Scientist: How does an antibody grip a patch where acidic and basic side chains sit side by side, many of them on loops? That is the problem posed by this HTH iclR-type domain-containing protein from unclassified Acidobacteriota.

The target sequence is: MARVPHYKTNVSPYRVQVLDRALAALAILANNSSDCRLAELCPALKLHKSTVHRLMMVLEQHRLVVKNPETGRYRLG

The starting antibody Fv is: VH: EVQLQQSGPELEKPGASVKISCMASGYTFTDSVMNWVKQSNGKSLEWIGNIYPKTGRTRYNQKFKDKATLTVDKSSSTAYMQLKSLTSEDSAVYYCARWDVRDEDSDTFDYWGQGTSVTVSS VL: DIVMTQSPATLSVTPGDRVSLSCRASQSIFDSVHWYQQKSHESPRLLIKYATQTVIPSRFSGSGSGSDFTLSINSVEPEDVGVYYCQNTRGLPYTFGSGTKLEIK

Predicted structure:
């Protein structure tokens, strides 16, 4: 079976999309000096609010992010 | 009908202390963060600090950390701000203002008290 | 501290005018800016949260993102007289602009 062609130099046909999205979210949080709103993460990730919300819930369950209980903003865990 | 009812006007001498109260009603006191704001000369607004009643956690504007002390009494749903070592620069109107931590878009001051005037005389 | 610069300081208008009030942050705050109205002898009232979200359906609207923000009143009425403040909540300390006084000619 032939290999799946690449569409861009930095994109591979064997990507694990949900992992890439989660790592991108962590990178955004790592590069901010202040906690981030869900609304800030959505355009930065180019994802719908419901998708980002589910990503944050899973990341929080694994203690990779923390939601500030006073403001609802997220930071690295 | 969220309401924040503040204590009445205060007239004090330099060096004294004053304790302002802000009684909350119409919501669950521990589901919000209480903020305090100073308004000088009827115009300038400055954030003093806040307190989270559920945990007692306080944060202060560094400008006010040696001036103001924030506390709460959960049983009476009342927040307090004590101002110490009063000077004429402390003469202002002081507001309490809150946000609901359950709101999707928290950290906005959606309800304010009516303000408490503090006058420090010579 | 993030400085919030409001302009103009005073705006004198005729009823029915469309007006815009400017607020600029000294660094990017994304959308963590809120607008308050304070009428004479009253406490501030929240009008707009997070740059664009209206609290009560009204003649007020907000726009901008990053460091440049605008409050618009599409048809000024006499009851709109007061001082308008923008506020940063992106980081601590929370900071307010110096206000724009809106008055009727």
């Amino acid at each position: 079976m032939a290999r799946v062609p690449h569409y861009k130099t930095n994109v591979s046909p064997y990507r694990v999309q949900v992992l890439d999205r989660a790592l991108a979210a962590l990178a955004i949080l790592a590069n901010n000096s202040s906690d981030c709103r869900l609304a800030e993460l959505c355009p930065a990730l180019k994802l719908h609010k419901s998708t980002v919300h589910r990503l944050m819930m899973v990341l929080e369950q694994h203690r990779l992010v923390v939601k500030n209980p006073e403001t609802g903003r997220y930071r690295l865990g | 009908e969220v309401q924040l009812q503040q204590s009445g006007p205060e007239l004090e001498k330099p060096g004294a202390s004053v304790k302002i109260s802000c009684m909350a009603s119409g919501y669950t006191f521990t589901d919000s963060v209480m903020n305090w704001v100073k308004q000088s000369n009827g115009k300038s607004l400055e954030w003093i600090g806040n307190i989270y009643p559920k945990t007692g956690r306080t944060r202060y504007n560094q400008k006010f950390k040696d001036k103001a002390t924030l506390t709460v009494d959960k049983s009476s749903s009342t927040a307090y701000m004590q101002l110490k070592s009063l000077t004429s620069e402390d003469s202002a109107v002081y507001y309490c203002a809150r946000w609901d931590v359950r709101d999707e878009d928290s950290d906005t001051f959606d309800y304010w008290g009516q303000g408490t005037s503090v006058t420090v005389s010579s | 501290d993030i400085v919030m610069t409001q302009s103009p300081a005073t705006l004198s208008v005729t009823p029915g005018d469309r007006v815009s009030l400017s607020c600029r942050a000294s660094q990017s705050i994304f959308d963590s800016v809120h607008w308050y109205q304070q009428k004479s002898h009253e406490s501030p009232r929240l009008l707009i949260k997070y740059a664009t979200q209206t609290v009560i359906p009204s003649r007020f609207s907000g726009s901008g993102s990053g460091s440049d923000f605008t409050l618009s009143i599409n048809s000024v009425e006499p009851e709109d007289v007061g001082v308008y403040y923008c506020q940063n909540t992106r980081g601590l300390p929370y900071t307010f602009g110096s206000g724009t006084k809106l008055e009727i000619k």

Colleague: Every structure and effect on binding here comes from computation, not experiment. H: and L: mark the binder's heavy and light chains, and unprefixed residues are the target's. Numbering runs sequentially along each chain. Initially, the heavy chain surrounds Glu70 and offers acids to Arg37, Lys49 and Arg73, while the light chain covers Arg37 and the helix bearing Glu40. Each variant is compared with the template, the best design so far.

Scientist: H:Asp105 forms a salt bridge with Arg37, and L:Phe30 rests against Ala39, Glu40 and Pro43. Is it true that H:D105E/L:F30L binds more poorly than the template?

Colleague: Yes, by prediction. H:Glu105 keeps the bridge, but L:Leu30 reaches only Glu40, and L:Asp31 now sits near that like charge. L:Arg90 trades Ser34 for the Asp35 backbone. Thinner coverage of the helix may explain the loss.

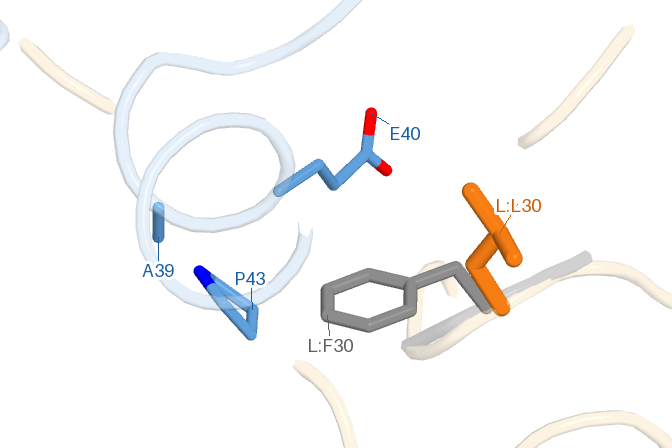
L:F30L beside Ala39, Glu40 and Pro43, with the old side chain gray, the new one orange and target residues blue. Here and below, any dashes link polar atoms that lie close in one sampled model; the text counts only contacts that most of the models share.

Scientist: L:Arg90 pairs with Glu40, hydrogen-bonds to Asn32, touches Ser34 and lies near Arg73. True or false: L:F30H/L:R90F, which also replaces the ring on the helix, changes binding very little.

Colleague: False; predicted binding deteriorates sharply, and no reliable arrangement emerges. Phenylalanine cannot replace arginine's polar bonds, and histidine is less hydrophobic than the original ring, so either could be responsible.

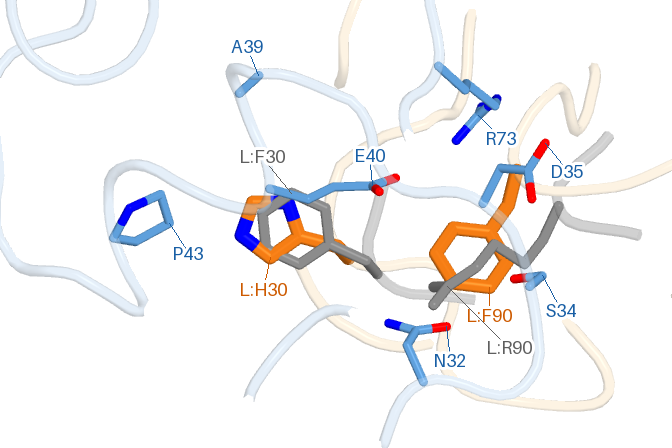
L:R90F and L:F30H with Asn32, Ser34, Glu40, Pro43 and Arg73.

Scientist: H:Arg57 bridges to Glu70, and L:Asp31 to Arg37. Does H:R57M/L:D31G hold the target more tightly?

Colleague: Seemingly not; its modelled grip loosens greatly, leaving its placement uncertain. Removing two charged partners at once is the likely cost.

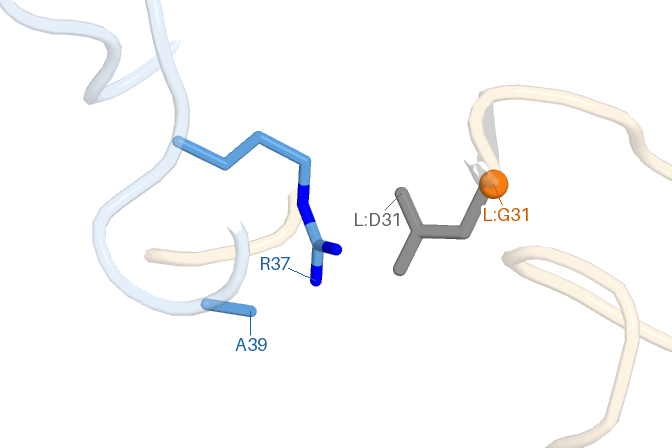
L:D31G near Arg37 and Ala39, with the variant overlaid on the template's pose.

Scientist: H:Thr108 in CDR-H3 has no stable target contact, and L:Gly91 in CDR-L3 just grazes Ser34. Is H:T108F/L:G91N harmful or helpful?

Colleague: Helpful, the prediction says, and this becomes the template. L:Asn91 hydrogen-bonds to Ser34, L:Arg90 shifts from Ser34 to the Asp35 backbone, and packing on Arg37 and Glu40 increases. H:Ser106 loses its packing against Thr71, and L:Ser32 its bond to Arg73. An amide plausibly suits this polar loop, although H:Phe108, still without a stable contact, could help indirectly.

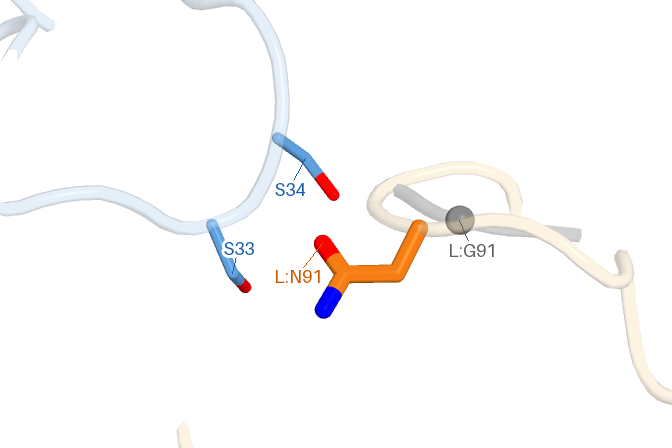
L:G91N beside Ser33 and Ser34.

Scientist: In this template, H:Arg57 pairs with Glu70 and L:Phe30 leans on Glu40. Is H:R57Y/L:F30I bad news or good for binding?

Colleague: Very bad news, as computed, with no convincing binding geometry. Tyrosine offers Glu70 no positive charge, and branched isoleucine may fit the helix less well than a flat ring.

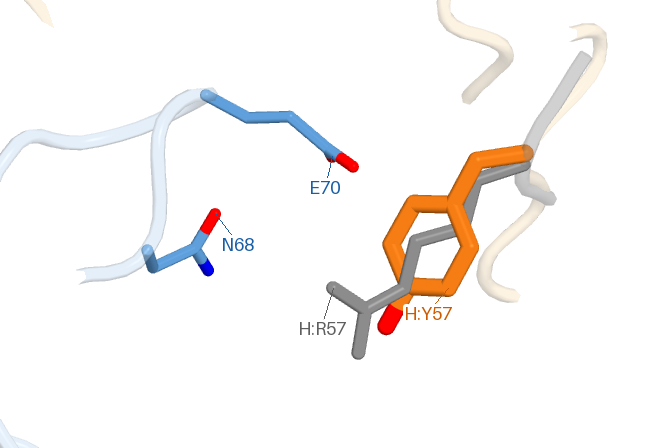
H:R57Y near Asn68 and Glu70, with the variant overlaid on the template's pose.

Scientist: L:Tyr50 in CDR-L2 lies against Arg37, while L:Tyr94 brushes Thr71. Would L:Y50F/L:Y94K be a stronger or weaker candidate?

Colleague: Much weaker, by prediction, and its contacts are unresolved. The missing hydroxyl might matter beside Arg37, or lysine might be a poor substitute for an aromatic ring in CDR-L3.

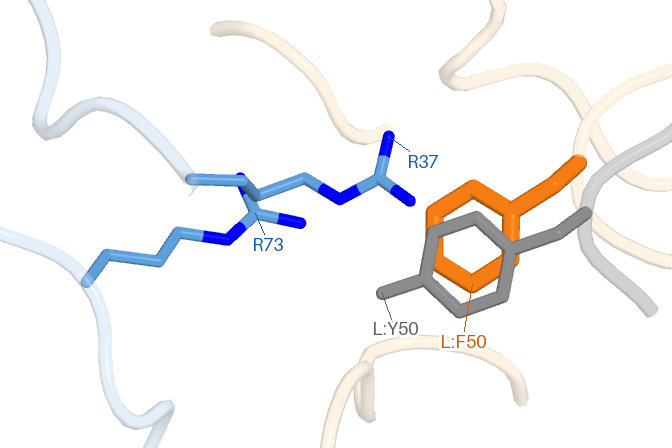
L:Y50F with Arg37 and Arg73.

Scientist: H:Arg59 only skims Asn68 and Glu70, whereas H:Asp105 packs and pairs with Arg37. Is it true that H:R59L/H:D105Q binds more poorly?

Colleague: Yes, it is expected to bind far more poorly, and it cannot be placed with confidence. Neutral glutamine cannot keep the salt bridge, and losing H:Arg59 may also weaken attraction to Glu70.

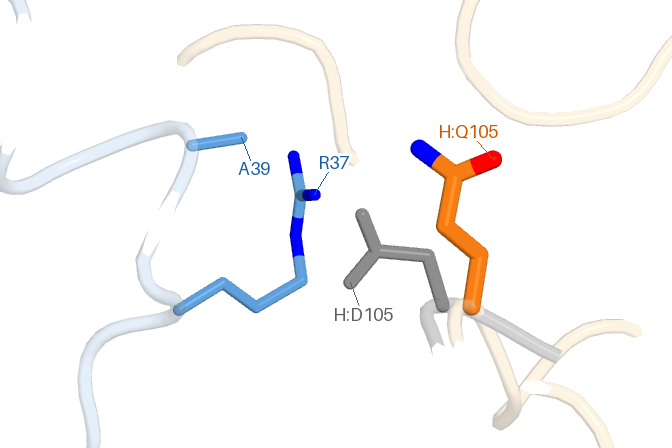
H:D105Q beside Arg37 and Ala39.

Scientist: L:Arg90 now links Glu40, the Asp35 backbone and, through a backbone bond, Arg73. H:Asn50 has no consistent contact. True or false: H:N50K/L:R90K changes binding very little.

Colleague: False; computed binding falls steeply, with no dependable pose. Lysine keeps arginine's charge but lacks its broad fan of hydrogen-bond donors, which may matter here. H:Lys50 could also disturb the antibody's own packing.

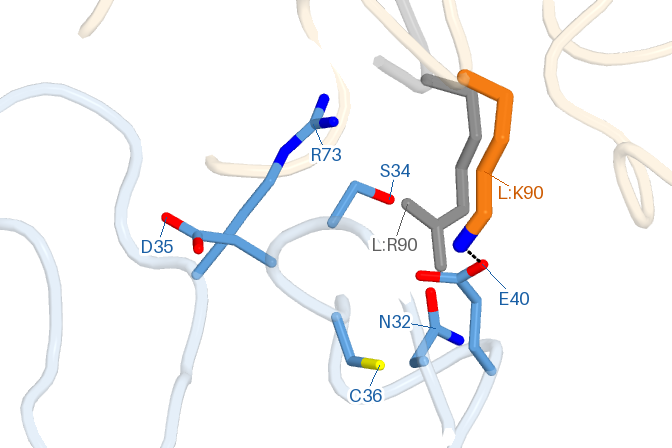
L:R90K among Ser34, Asp35, Glu40 and Arg73.

Scientist: H:Glu104 in CDR-H3 bridges to Lys49, and L:Ser32 lightly touches Arg37, Glu40 and Arg73. Does H:E104D/L:S32T hold on more tightly?

Colleague: Seemingly yes, in the model, so both mutations enter the template. The shorter H:Asp104 pairs with Lys67 instead, while L:Thr32 keeps the same faint contacts. Exchanging one salt bridge for another doesn't clearly explain the gain.

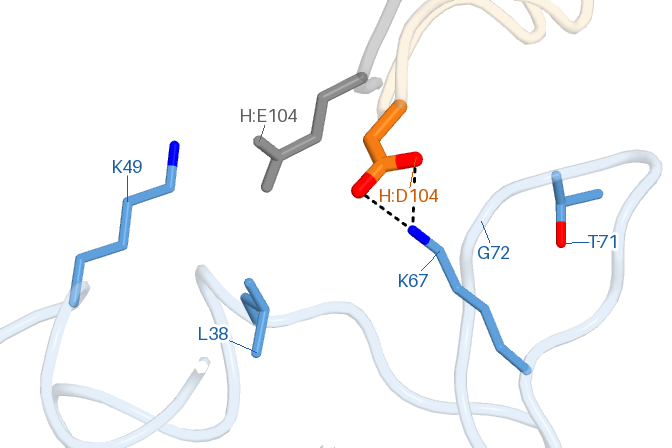
H:E104D with Leu38, Lys49 and Lys67.

Scientist: H:Arg57 meets Glu70 through charge, and H:Val101 meets it through packing. Is H:R57K/H:V101M harmful or helpful?

Colleague: Very harmful, apparently; the prediction finds no trustworthy complex. Charge is preserved, so perhaps arginine's reach matters, or the longer methionine crowds the Glu70 loop.

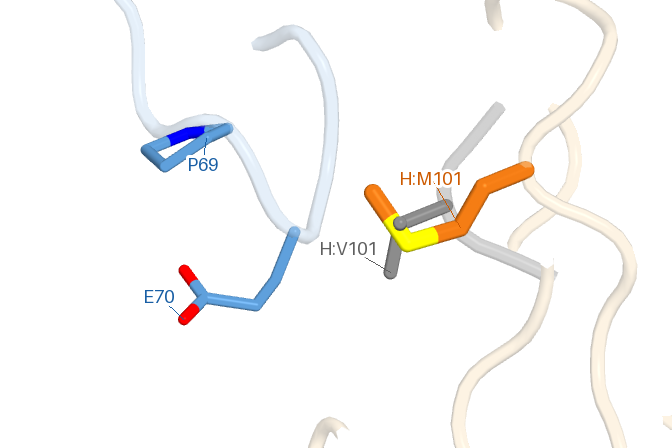
H:V101M beside Pro69 and Glu70.

Scientist: H:Tyr52 presses against Glu70, and H:Trp99 hydrogen-bonds to its backbone. Is H:Y52I/H:W99Y bad news or good?

Colleague: Bad news, with a large predicted loss. H:Ile52 still contacts Glu70, but H:Tyr99 hardly reaches Glu70 or Thr71. The missing hydrogen bond may contribute, as may the changed shape of both side chains.

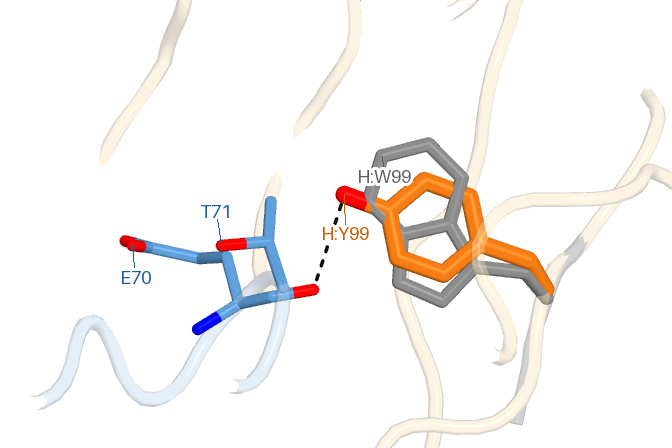
H:W99Y beside Glu70 and Thr71.

Scientist: H:W99K/H:D104E replaces that same backbone-binding tryptophan and the acid paired with Lys67. Would it be a stronger or weaker candidate?

Colleague: Neither; it is predicted to be about equivalent, so the template stays. H:Lys99 keeps the backbone bond, suggesting that a flexible donor can stand in for tryptophan. H:Glu104 returns to Lys49, L:Arg90 gains a bond to Ser34, and H:Asp105 loses packing against Arg37. Opposing effects could be cancelling.

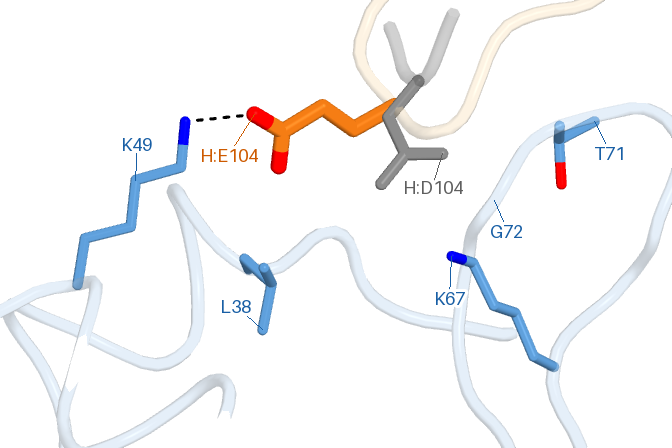
H:D104E with Leu38, Lys49 and Lys67.

Scientist: L:Thr89 and L:Arg90 both make backbone hydrogen bonds with Arg73, and the latter also holds Asp35 and Glu40. Is it true that L:T89Y/L:R90S binds more poorly?

Colleague: Yes, far more poorly in the prediction, which settles on no clear pose. Serine is short and uncharged, so it probably abandons Glu40, while tyrosine may overcrowd CDR-L3.

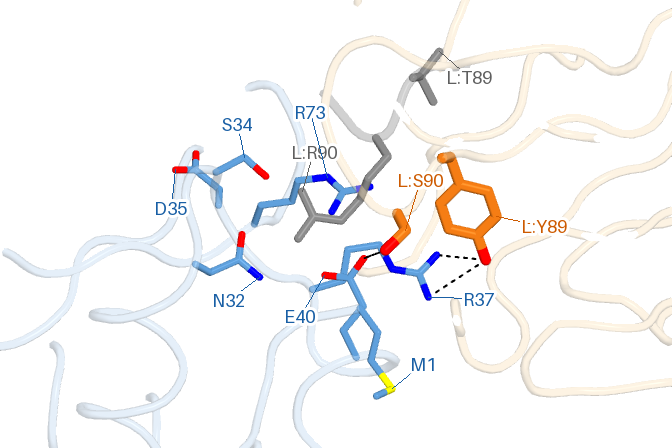
L:R90S and L:T89Y among Asp35, Arg37, Glu40 and Arg73.

Scientist: H:Tyr52 flanks Glu70, and H:Asp104 pairs with Lys67. True or false: H:Y52W/H:D104S changes binding very little.

Colleague: False; modelled binding deteriorates. H:Trp52 covers Pro69 as well as Glu70, but H:Ser104 merely grazes Lys67, Thr71 and Gly72. The extra packing may not repay the lost bridge, or the larger ring may itself fit awkwardly.

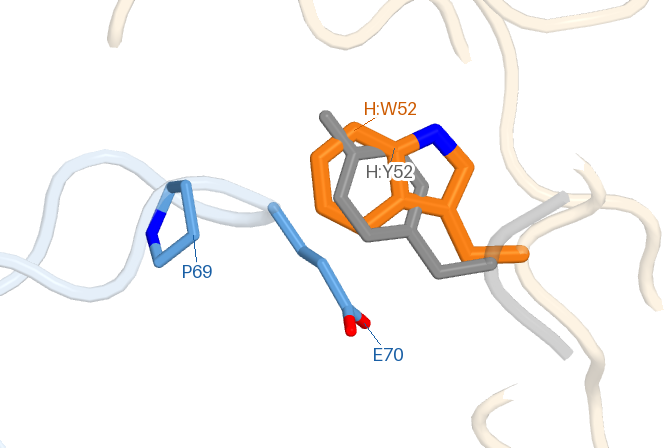
H:Y52W beside Pro69 and Glu70.

Scientist: In CDR-H3, H:Asp104 bridges to Lys67 and H:Asp107 to Arg73. Does H:D104E/H:D107E hold on more tightly?

Colleague: Seemingly yes; predicted binding improves, making this the template. H:Glu104 pairs with Lys49, and H:Glu107 keeps Arg73 while resting against Thr71. H:Ser106 gains hydrogen bonds to the Glu70 and Thr71 backbone, and H:Asp103 a backbone bond with Lys67, though H:Asp105 packs less against Arg37. The longer acids may let the loop settle more favorably while retaining charged partners.

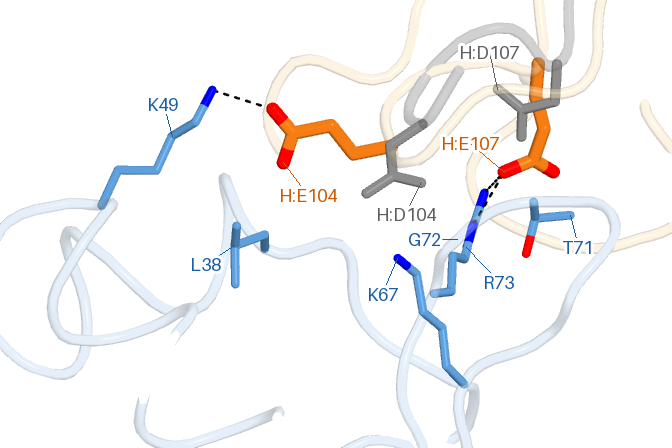
H:D104E and H:D107E with Lys49, Lys67, Thr71 and Arg73.

Scientist: H:Tyr52 still lies against Glu70, and H:Glu104 now holds Lys49. Is H:Y52L/H:E104R harmful or helpful?

Colleague: Neither, apparently; computed binding is similar, and the template stands. H:Leu52 keeps the Glu70 contact, while H:Arg104 lies against Leu38, near the like-charged Lys67. H:Trp99 swaps its hydrogen bond for packing, H:Val33 leaves Glu70, and H:Asp103 loses its Lys67 bond. New packing may compensate, so neither the Lys49 bridge nor the tryptophan's bond looks indispensable.

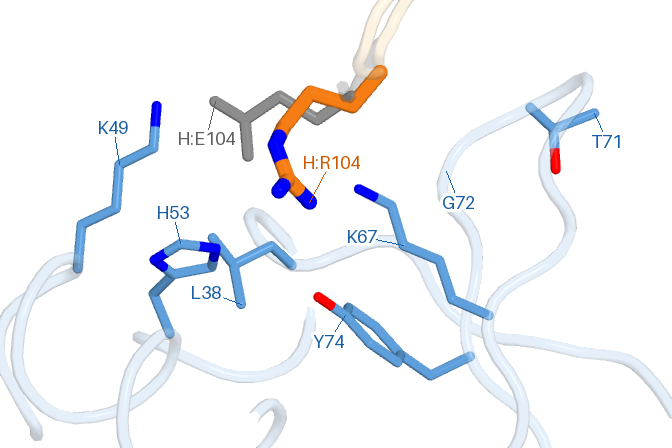
H:E104R with Leu38, Lys49 and Lys67.

Scientist: Which design comes out best overall?

Colleague: The one carrying H:D107E/H:T108F/L:S32T/L:G91N, with H:Glu104 back as it began. It is predicted to bind far better than the start, with a confidently modelled interface in which L:Thr32 hydrogen-bonds to Arg37.

Its sequence is: VH: EVQLQQSGPELEKPGASVKISCMASGYTFTDSVMNWVKQSNGKSLEWIGNIYPKTGRTRYNQKFKDKATLTVDKSSSTAYMQLKSLTSEDSAVYYCARWDVRDEDSEFFDYWGQGTSVTVSS VL: DIVMTQSPATLSVTPGDRVSLSCRASQSIFDTVHWYQQKSHESPRLLIKYATQTVIPSRFSGSGSGSDFTLSINSVEPEDVGVYYCQNTRNLPYTFGSGTKLEIK

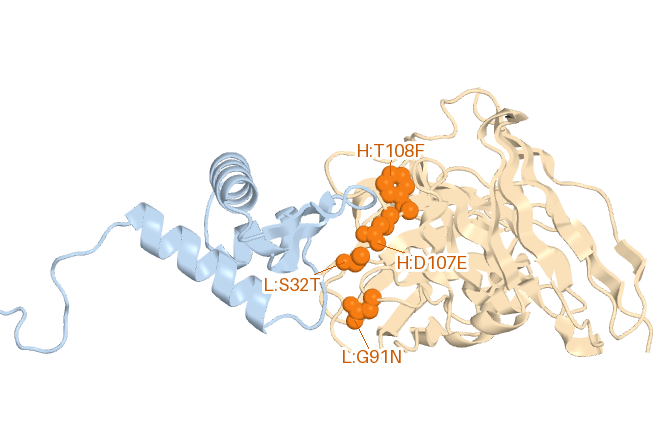
The whole final complex, with the target pale blue, the binder pale orange and side chains that differ from the start as orange spheres.

Scientist: So what does this target want from a binder?

Colleague: The predictions favor matched charges with suitable reach: H:Arg57 for Glu70, L:Arg90 for Glu40, H:Asp105 and L:Asp31 for Arg37, and H:Glu107 for Arg73. They also favor aromatic rings at L:Phe30 against the helix and L:Tyr50 against Arg37, with small hydrogen-bonding side chains at L:Asn91, L:Thr32 and H:Ser106.

There is some latitude, since leucine for H:Tyr52, lysine for H:Trp99, and aspartate or arginine for H:Glu104 all appear in variants without a predicted loss. Avoid neutralizing the acids around Arg37 or replacing H:Arg57, L:Arg90 or L:Phe30; even variants with lysine in place of either arginine fare badly. Because the mutations come in pairs, each single-position preference remains an inference.